# Nanobody Mutations Against a Thiamine Biosynthesis Protein

The target is a thiamine biosynthesis protein from Eustigmatophyceae, possibly one domain of it.

Target sequence: MKKKIYTNSGTWILINGEVYITNYTINLDQLFEFFNINKSLLITEYNQVILKPLLCSKTFLGSFDRIEFVTIVGGG

Starting nanobody, numbered sequentially along the chain: DVQLQESGGGLVQAGGSLRLSCAASGSLSSQYEMGWWRQAPGKEREFVARIYGGVLIYLADSVKGRFTISIDSAENTLALQMNRLKPEDTAVYYCFASDGNDYWGQGTQVTVSS

The predicted pose of the binder on its target:
């Protein structure tokens, strides 16, 4: 009998310093959708590089990617 | 509306495993957040695990490495696999789903003996 086990084989992603796990390929636009985020109101850092909003649909998340959502109200 | 029904609770020795299931009356794939919460006697209800959009998982620190959350869309159930159980995991476990409105199950008791 084969046992289906959800193991540690998923992709680990850091979002605002917290670890999230997925077994699926997702992009940044899907992340905004999951969290109900208006990407035009935030600065998005992808692996410490500020990412233009136009690139989010083509930026796919991989193992240990670090995403930071930074509000524009904070100093610069 | 969605109705949620938990099953799989019970008494288990420390170090053991349990698998909780949550059956739903509506499609679970249409919920953008699902998860498990728990409440021990005399304590506030606390977060255990959640899954966003059926794909993105977040776990409470106290259960990382021990608990796994999953959705079986063929059976329309949410599952919580609990391994290496500790007496501190003793609680009523509640299934949770949200599509903008919050839906809760009635809870299932998990008791972990030392």
């Amino acid at each position: 009998m084969k046992k289906k086990i959800y193991t540690n084989s998923g992709t680990w992603i850091l979002i605002n310093g917290e670890v999230y796990i997925t077994n699926y390929t997702i992009n940044l636009d899907q992340l905004f959708e999951f969290f109900n985020i208006n990407k035009s109101l935030l600065i998005t850092e992808y692996n410490q590089v500020i990412l233009k909003p136009l690139l989010c649909s083509k930026t796919f998340l991989g193992s240990f990617d670090r995403i930071e959502f930074v509000t524009i109200v904070g100093g610069g | 509306d969605v109705q949620l029904q938990e099953s799989g609770g019970g008494l288990v020795q420390a170090g053991g495993s349990l698998r909780l299931s949550c059956a739903a009356s509506g499609s679970l794939s249409s919920q953008y957040e699902m998860g498990w919460w728990r409440q021990a006697p005399g304590k506030e209800r606390e977060f255990v695990a959640r899954i966003y959009g059926g794909v993105l998982i977040y776990l409470a620190d106290s259960v990382k490495g021990r608990f796994t959350i999953s959705i079986d869309s063929a059976e329309n159930t949410l599952a919580l696999q609990m391994n290496r159980l500790k007496p501190e995991d003793t609680a009523v476990y509640y299934c949770f789903a949200s599509d903008g409105n919050d839906y809760w199950g009635q809870g299932t008791q998990v008791t972990v003996s030392s």

All structures and binding effects described here were computed, and none has been measured.

## The CDR1 base and the CDR2 turn

Trial 1 tested M34V on the starting design, the first parent. M34 lies at the end of the binder's CDR1 and had no steady contact with the target. The mutation exchanged a long, flexible side chain for a shorter, branched one. The predicted effect was strongly negative, and M34 was kept. The model did not settle on a reliable placement for the variant, so no new contacts can be read. Because M34 did not touch the target, the cause was probably indirect: the smaller valine may have supported the neighboring loops less well.

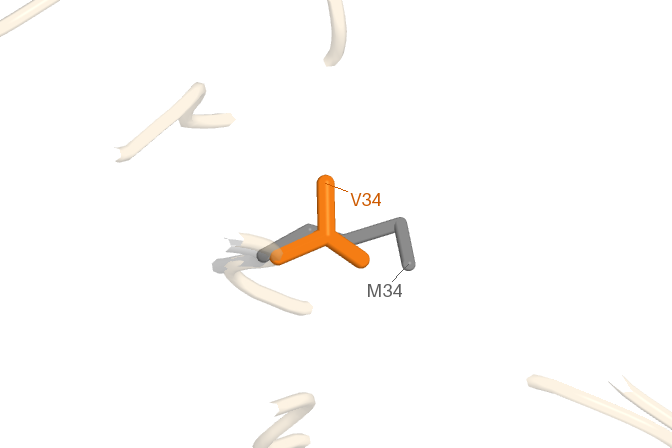
Close-up of M34V on the binder, laid onto the earlier design's pose, with the old side chain gray, the new one orange and no target residue (blue) close enough to be drawn. In every panel, a dashed line is a polar contact in that particular model; the text follows the consensus of the predictions, so the two can differ.

Trial 2 combined G53F/V55I in CDR2. G53 made only marginal contact with the target's helix residue F34. V55 did more: its backbone hydrogen-bonded to T22 on a target strand, while its side chain packed against Y24 and F34. The predicted effect of the pair was strongly negative, so the parent stood. Again the binding pose was too uncertain to show what the new side chains touched. The larger isoleucine may have fitted poorly beside Y24 and F34, but the trial cannot separate the two mutations.

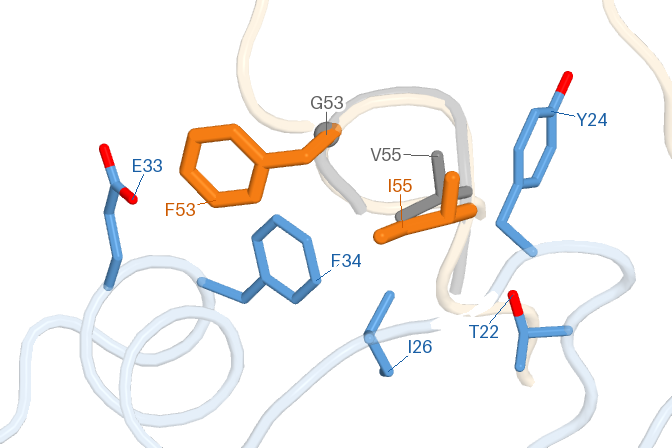
Close-up of G53F/V55I, laid onto the earlier design's pose, with target residues including T22, Y24 and F34.

## CDR1, CDR3 and the end of CDR2

Trial 3 joined Y32Q/E33Y in CDR1 with G100S in CDR3. None of the three original residues had a steady target contact. The predicted effect was strongly negative, and all three mutations were dropped. With no dependable pose for the variant, the contacts offer no explanation, and the result belongs to the combination, not to any one member.

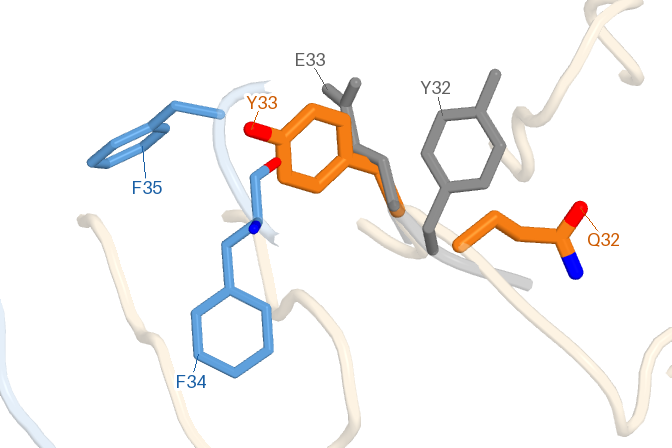
Close-up of Y32Q and E33Y, laid onto the earlier design's pose, near target residues F34 and F35.

Trial 4 tested I57Y/Y58E at the end of CDR2. I57 packed on the target's I21 and paired with it backbone to backbone. Y58 hydrogen-bonded to E18 and packed on E18 and Y20. The predicted effect was negative, though less severely than in the earlier trials, and the parent was retained. No trustworthy contacts emerged for either new residue. A likely contributor was charge: Y58E put a second acid near the target's E18, where two negative charges would tend to repel. The part played by I57Y remains unknown.

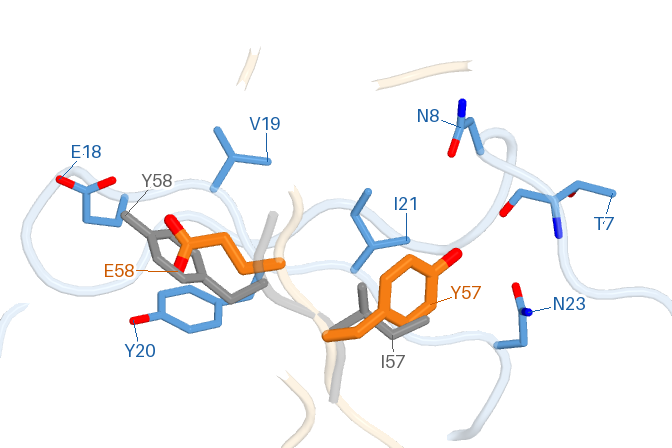
Close-up of I57Y/Y58E with target residues including E18, Y20 and I21.

Trial 5 brought together E33Y, G53R and Y58H. In the parent, E33 had no steady target contact, G53 only grazed F34, and Y58 had the E18 and Y20 contacts described above. The predicted effect was positive, and all three mutations were carried into the new parent. R53 now packed on F34, and H58 packed on Y20 while hydrogen-bonding to both E18 and Y20. Y33 still made no steady contact. The long arginine probably helped by covering F34 where glycine had no side chain to offer, but the gain cannot be divided among the three.

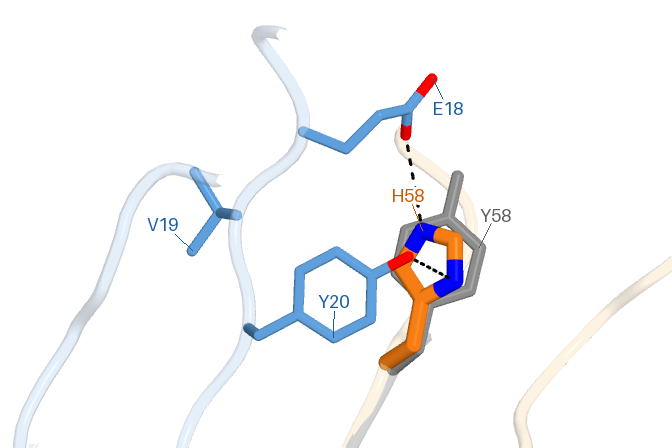
Close-up of Y58H with target residues E18, V19 and Y20.

Trial 6 returned to Y32Q/G100S, this time in the parent carrying Y33, R53 and H58. Neither Y32 nor G100 had a steady target contact. The predicted effect was positive, and both mutations were carried forward. The Q32 side chain hydrogen-bonded to the backbone of the target's E33 and F34, while S100 remained without a steady contact. Glutamine's polar amide suits exposed backbone groups, which may account for part of the gain.

The comparison with trial 3 is instructive. That variant had the same residues at 32, 33 and 100, but lacked R53 and H58. The value of these mutations therefore appears to depend on the CDR2 around them.

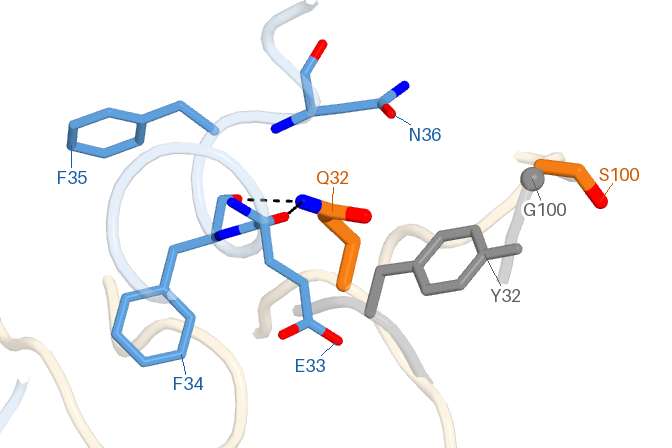
Close-up of Y32Q/G100S with target residues E33, F34, F35 and N36.

## The greasy face of CDR2

Trial 7 tested I51V/L56N. I51 made no steady target contact, whereas L56 packed on Y20, F34 and F35, a patch shared by a target strand and helix. The predicted effect was strongly negative, and the parent was unchanged. The variant had no reliable pose. A plausible reason is that asparagine placed a polar amide where leucine had met three aromatic rings, although I51V may also have contributed.

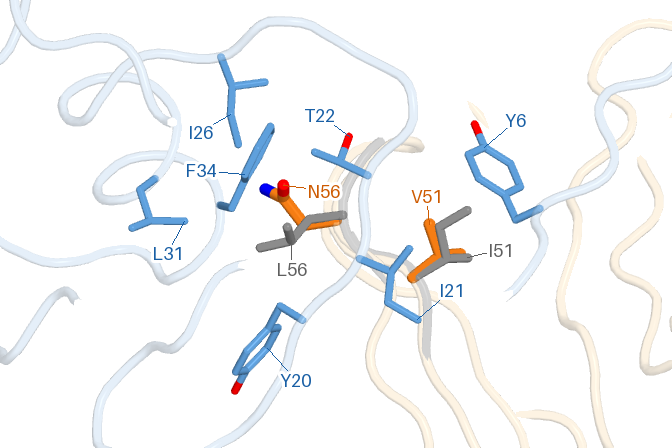
Close-up of I51V/L56N, laid onto the earlier design's pose, with target residues including Y20, L31 and F34.

Trial 8 changed three CDR2 residues at once, R53F/L56S/H58I. In the parent, R53 packed on F34, L56 on Y20, F34 and F35, and H58 on Y20. The predicted effect was strongly negative, and none of the three was kept. The replacements' contacts could not be determined with confidence. Serine is small and polar, so L56S probably gave up much of leucine's greasy contact. How much R53F or H58I added to the loss is unresolved.

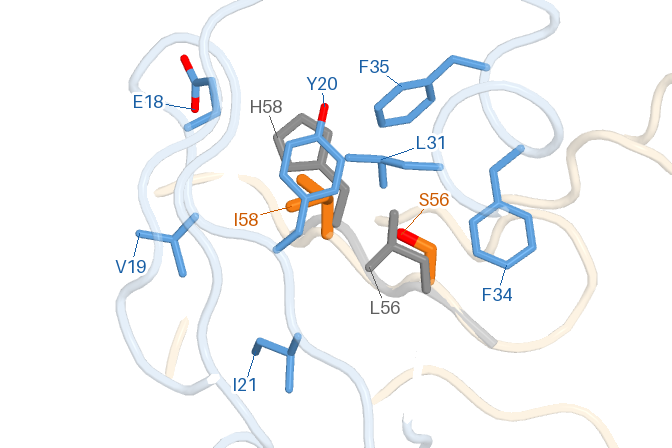
Close-up of L56S and H58I, laid onto the earlier design's pose, with target residues including E18, Y20, F34 and F35.

## CDR3 and the strand pairing

Trial 9 tested S98H alone, in CDR3. S98 had no steady contact with the target. The predicted effect was positive, and H98 joined the parent. The new histidine did not touch the target steadily either, and Q32 lost its hydrogen bond to the backbone of E33 while keeping the one to F34. The listed contacts therefore do not explain the improvement. An indirect influence on the binder's own loops is possible, but was not shown.

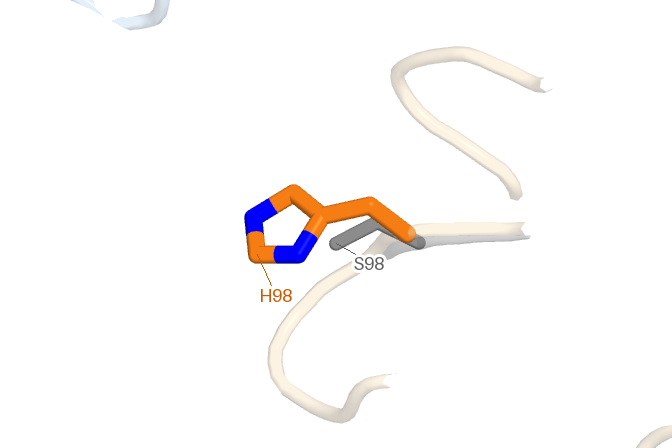
Close-up of S98H on the binder, with no target residue close enough to be drawn.

Trial 10 paired Q32N with I57D. The Q32 side chain hydrogen-bonded to the backbone of F34, and I57 both packed on I21 and paired with its backbone. The predicted effect was strongly negative, and the parent kept Q32 and I57. No dependable pose was found. The charged aspartate was probably a poor replacement for a greasy side chain against I21, but Q32N, with its shorter reach, was not tested separately.

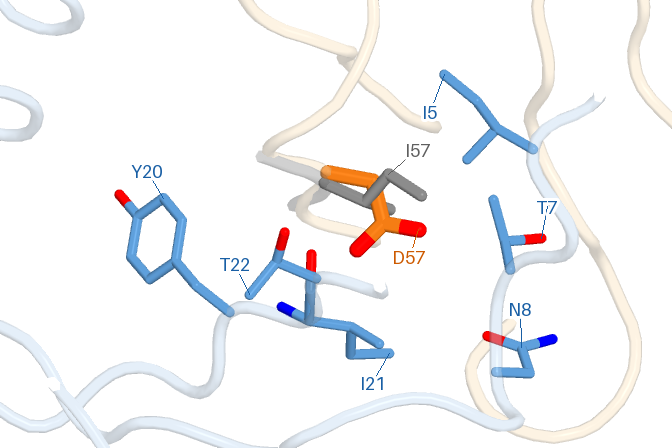
Close-up of I57D, laid onto the earlier design's pose, with target residues including T7, Y20, I21 and T22.

Trial 11 examined N101G in CDR3, where N101 made no steady target contact. The predicted effect was neutral, and N101 stayed in the parent. G101 also made no steady contact. Removing a side chain that did not engage the target would be expected to matter little, which fits the result.

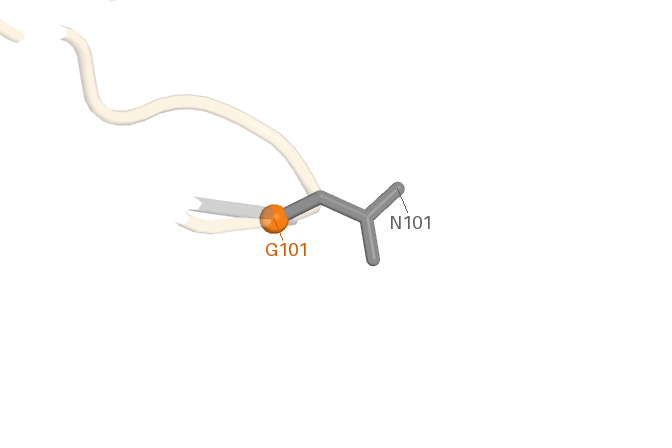
Close-up of N101G on the binder, with no target residue close enough to be drawn.

## CDR1 and CDR2 around the target helix

Trial 12 combined Q32H, H58Y and D102S. Q32 hydrogen-bonded to the backbone of F34, H58 packed on Y20, and D102 in CDR3 had no steady target contact. The predicted effect was strongly negative, and all three mutations were rejected. Yet H32 kept the hydrogen bond and added packing on F34, while Y58 regained a hydrogen bond to E18 and packed on E18 and Y20. S102 made no steady contact. The contacts appeared richer, so they do not explain the loss.

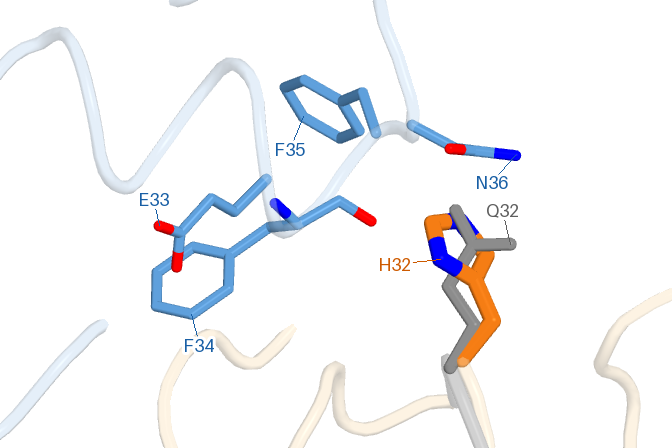
Close-up of Q32H with target residues E33, F34, F35 and N36.

Trial 13 tested Q32Y/V55A/D99N. Q32 held the backbone of F34. V55 hydrogen-bonded through its own backbone to T22 and packed on Y24 and F34, while D99 had no steady target contact. The predicted effect was strongly negative, and the parent remained in place. Y32 hydrogen-bonded to the backbone of F34, F35 and N36 and packed on all three, and H58 gained a hydrogen bond to Y20. A55, however, kept only its packing on Y24, and N99 touched nothing steadily. The small alanine's lost contacts with T22 and F34 may have outweighed the gains, though the three mutations were not separated.

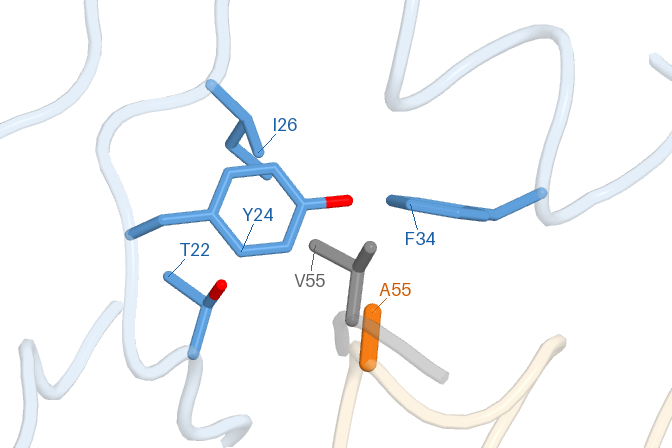
Close-up of V55A with target residues T22, Y24, I26 and F34.

Trial 14 placed two tyrosines in CDR2, I51Y/L59Y. I51 had no steady target contact, and L59 only brushed N8 and I21. The predicted effect was negative, and neither mutation was adopted. The binding pose shifted. Y59 packed on I21, but I57 lost its own packing there, and Y51 made no steady contact. Q32 and H58 gained hydrogen bonds, to the backbone of E33 and to Y20 respectively. The bulky tyrosines may have displaced CDR2 from a better fit, trading one contact on I21 for another.

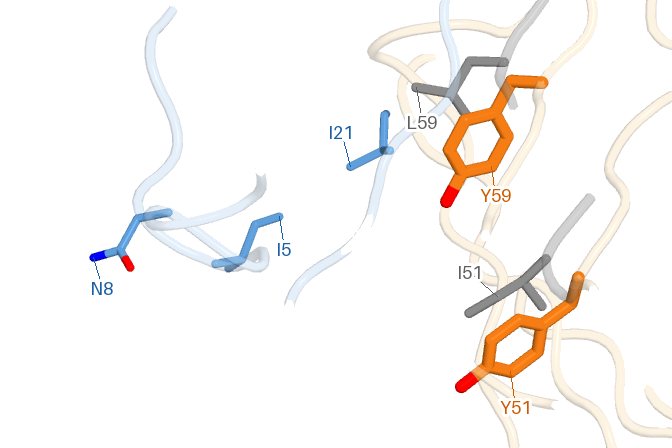
Close-up of I51Y/L59Y with target residues I5, N8 and I21.

## The CDR1 edge and position 58

Trial 15 tested Q31M in CDR1. Q31 made no steady target contact. The predicted effect was neutral, and the parent kept Q31. M31 likewise found no steady contact, so exchanging a polar side chain for a greasy one probably had little to act on at the interface.

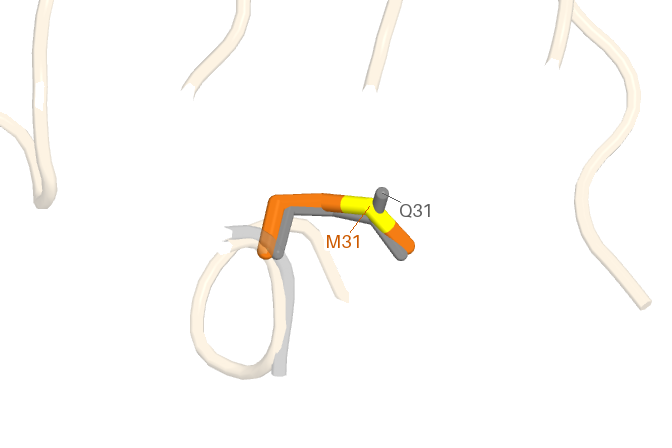
Close-up of Q31M on the binder, with no target residue close enough to be drawn.

Trial 16 tested H58Y by itself. H58 packed on Y20. The predicted effect was strongly negative, and histidine was retained. Y58 hydrogen-bonded to E18 and packed on E18 and Y20, but the whole pose shifted. The local contacts do not explain the loss; tyrosine's greater size may have disturbed the fit elsewhere. This single mutation could also account for the result of trial 12, which contained it.

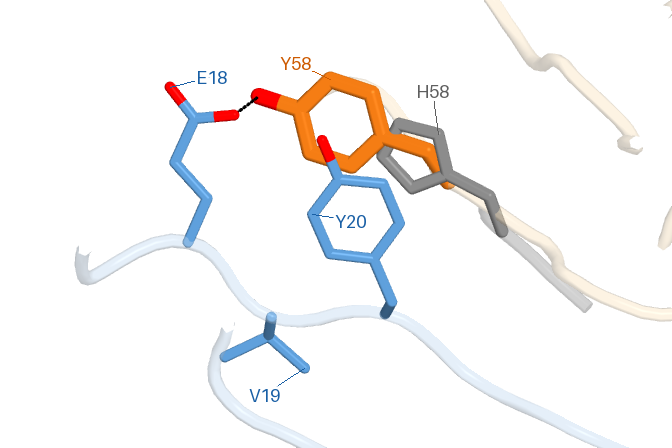
Close-up of H58Y with target residues E18, V19 and Y20.

## The final design

The best design was the parent left after trial 9, carrying Y32Q, E33Y, G53R, Y58H, S98H and G100S. Compared with the starting nanobody, its predicted effect was strongly positive, and its modelled interface was confident.

Final nanobody: DVQLQESGGGLVQAGGSLRLSCAASGSLSSQQYMGWWRQAPGKEREFVARIYRGVLIHLADSVKGRFTISIDSAENTLALQMNRLKPEDTAVYYCFAHDSNDYWGQGTQVTVSS

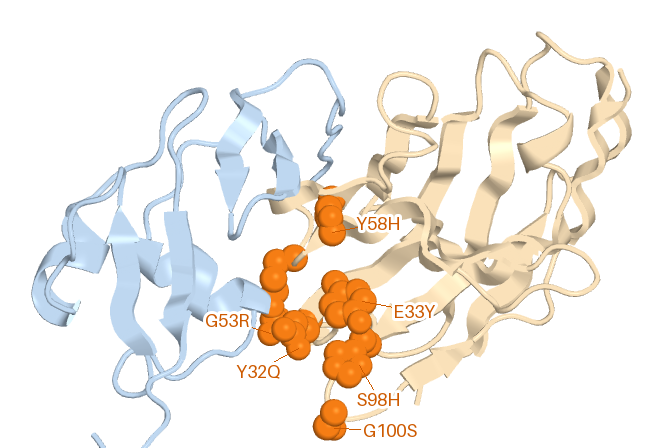
The whole final complex, with the target pale blue, the binder pale orange and the side chains that differ from the start shown as orange spheres.

## What this target wants from a binder

The predictions favor a CDR2 that covers the target's aromatic patch and pairs with its strand. Y52, never varied, packed on F34 and F35. L56 spanned Y20, F34 and F35, and its polar replacements, N and S, appeared only in losing combinations; a greasy side chain is the safer choice. At 57, isoleucine suited I21, while Y and D both accompanied losses. Valine at 55 joined packing on Y24 and F34 to a backbone bond with T22; neither the larger I nor the smaller A appeared in a winning combination.

Position 53 favored a long arginine over F34, with phenylalanine appearing only in losing groups. Position 58 gave the clearest lesson: in the later parent, histidine was strongly preferred to tyrosine, even though tyrosine made more local contacts. Acid at 58 is best avoided near E18.

In CDR1, a polar glutamine at 32 served the backbone of F34, but its benefit seemed to depend on the surrounding residues. Positions without target contact still need care: M34V was strongly unfavorable and S98H favorable, while Q31M and N101G changed little. More contacts did not reliably mean a better prediction, so a mutation is best judged by whether it preserves the whole pose.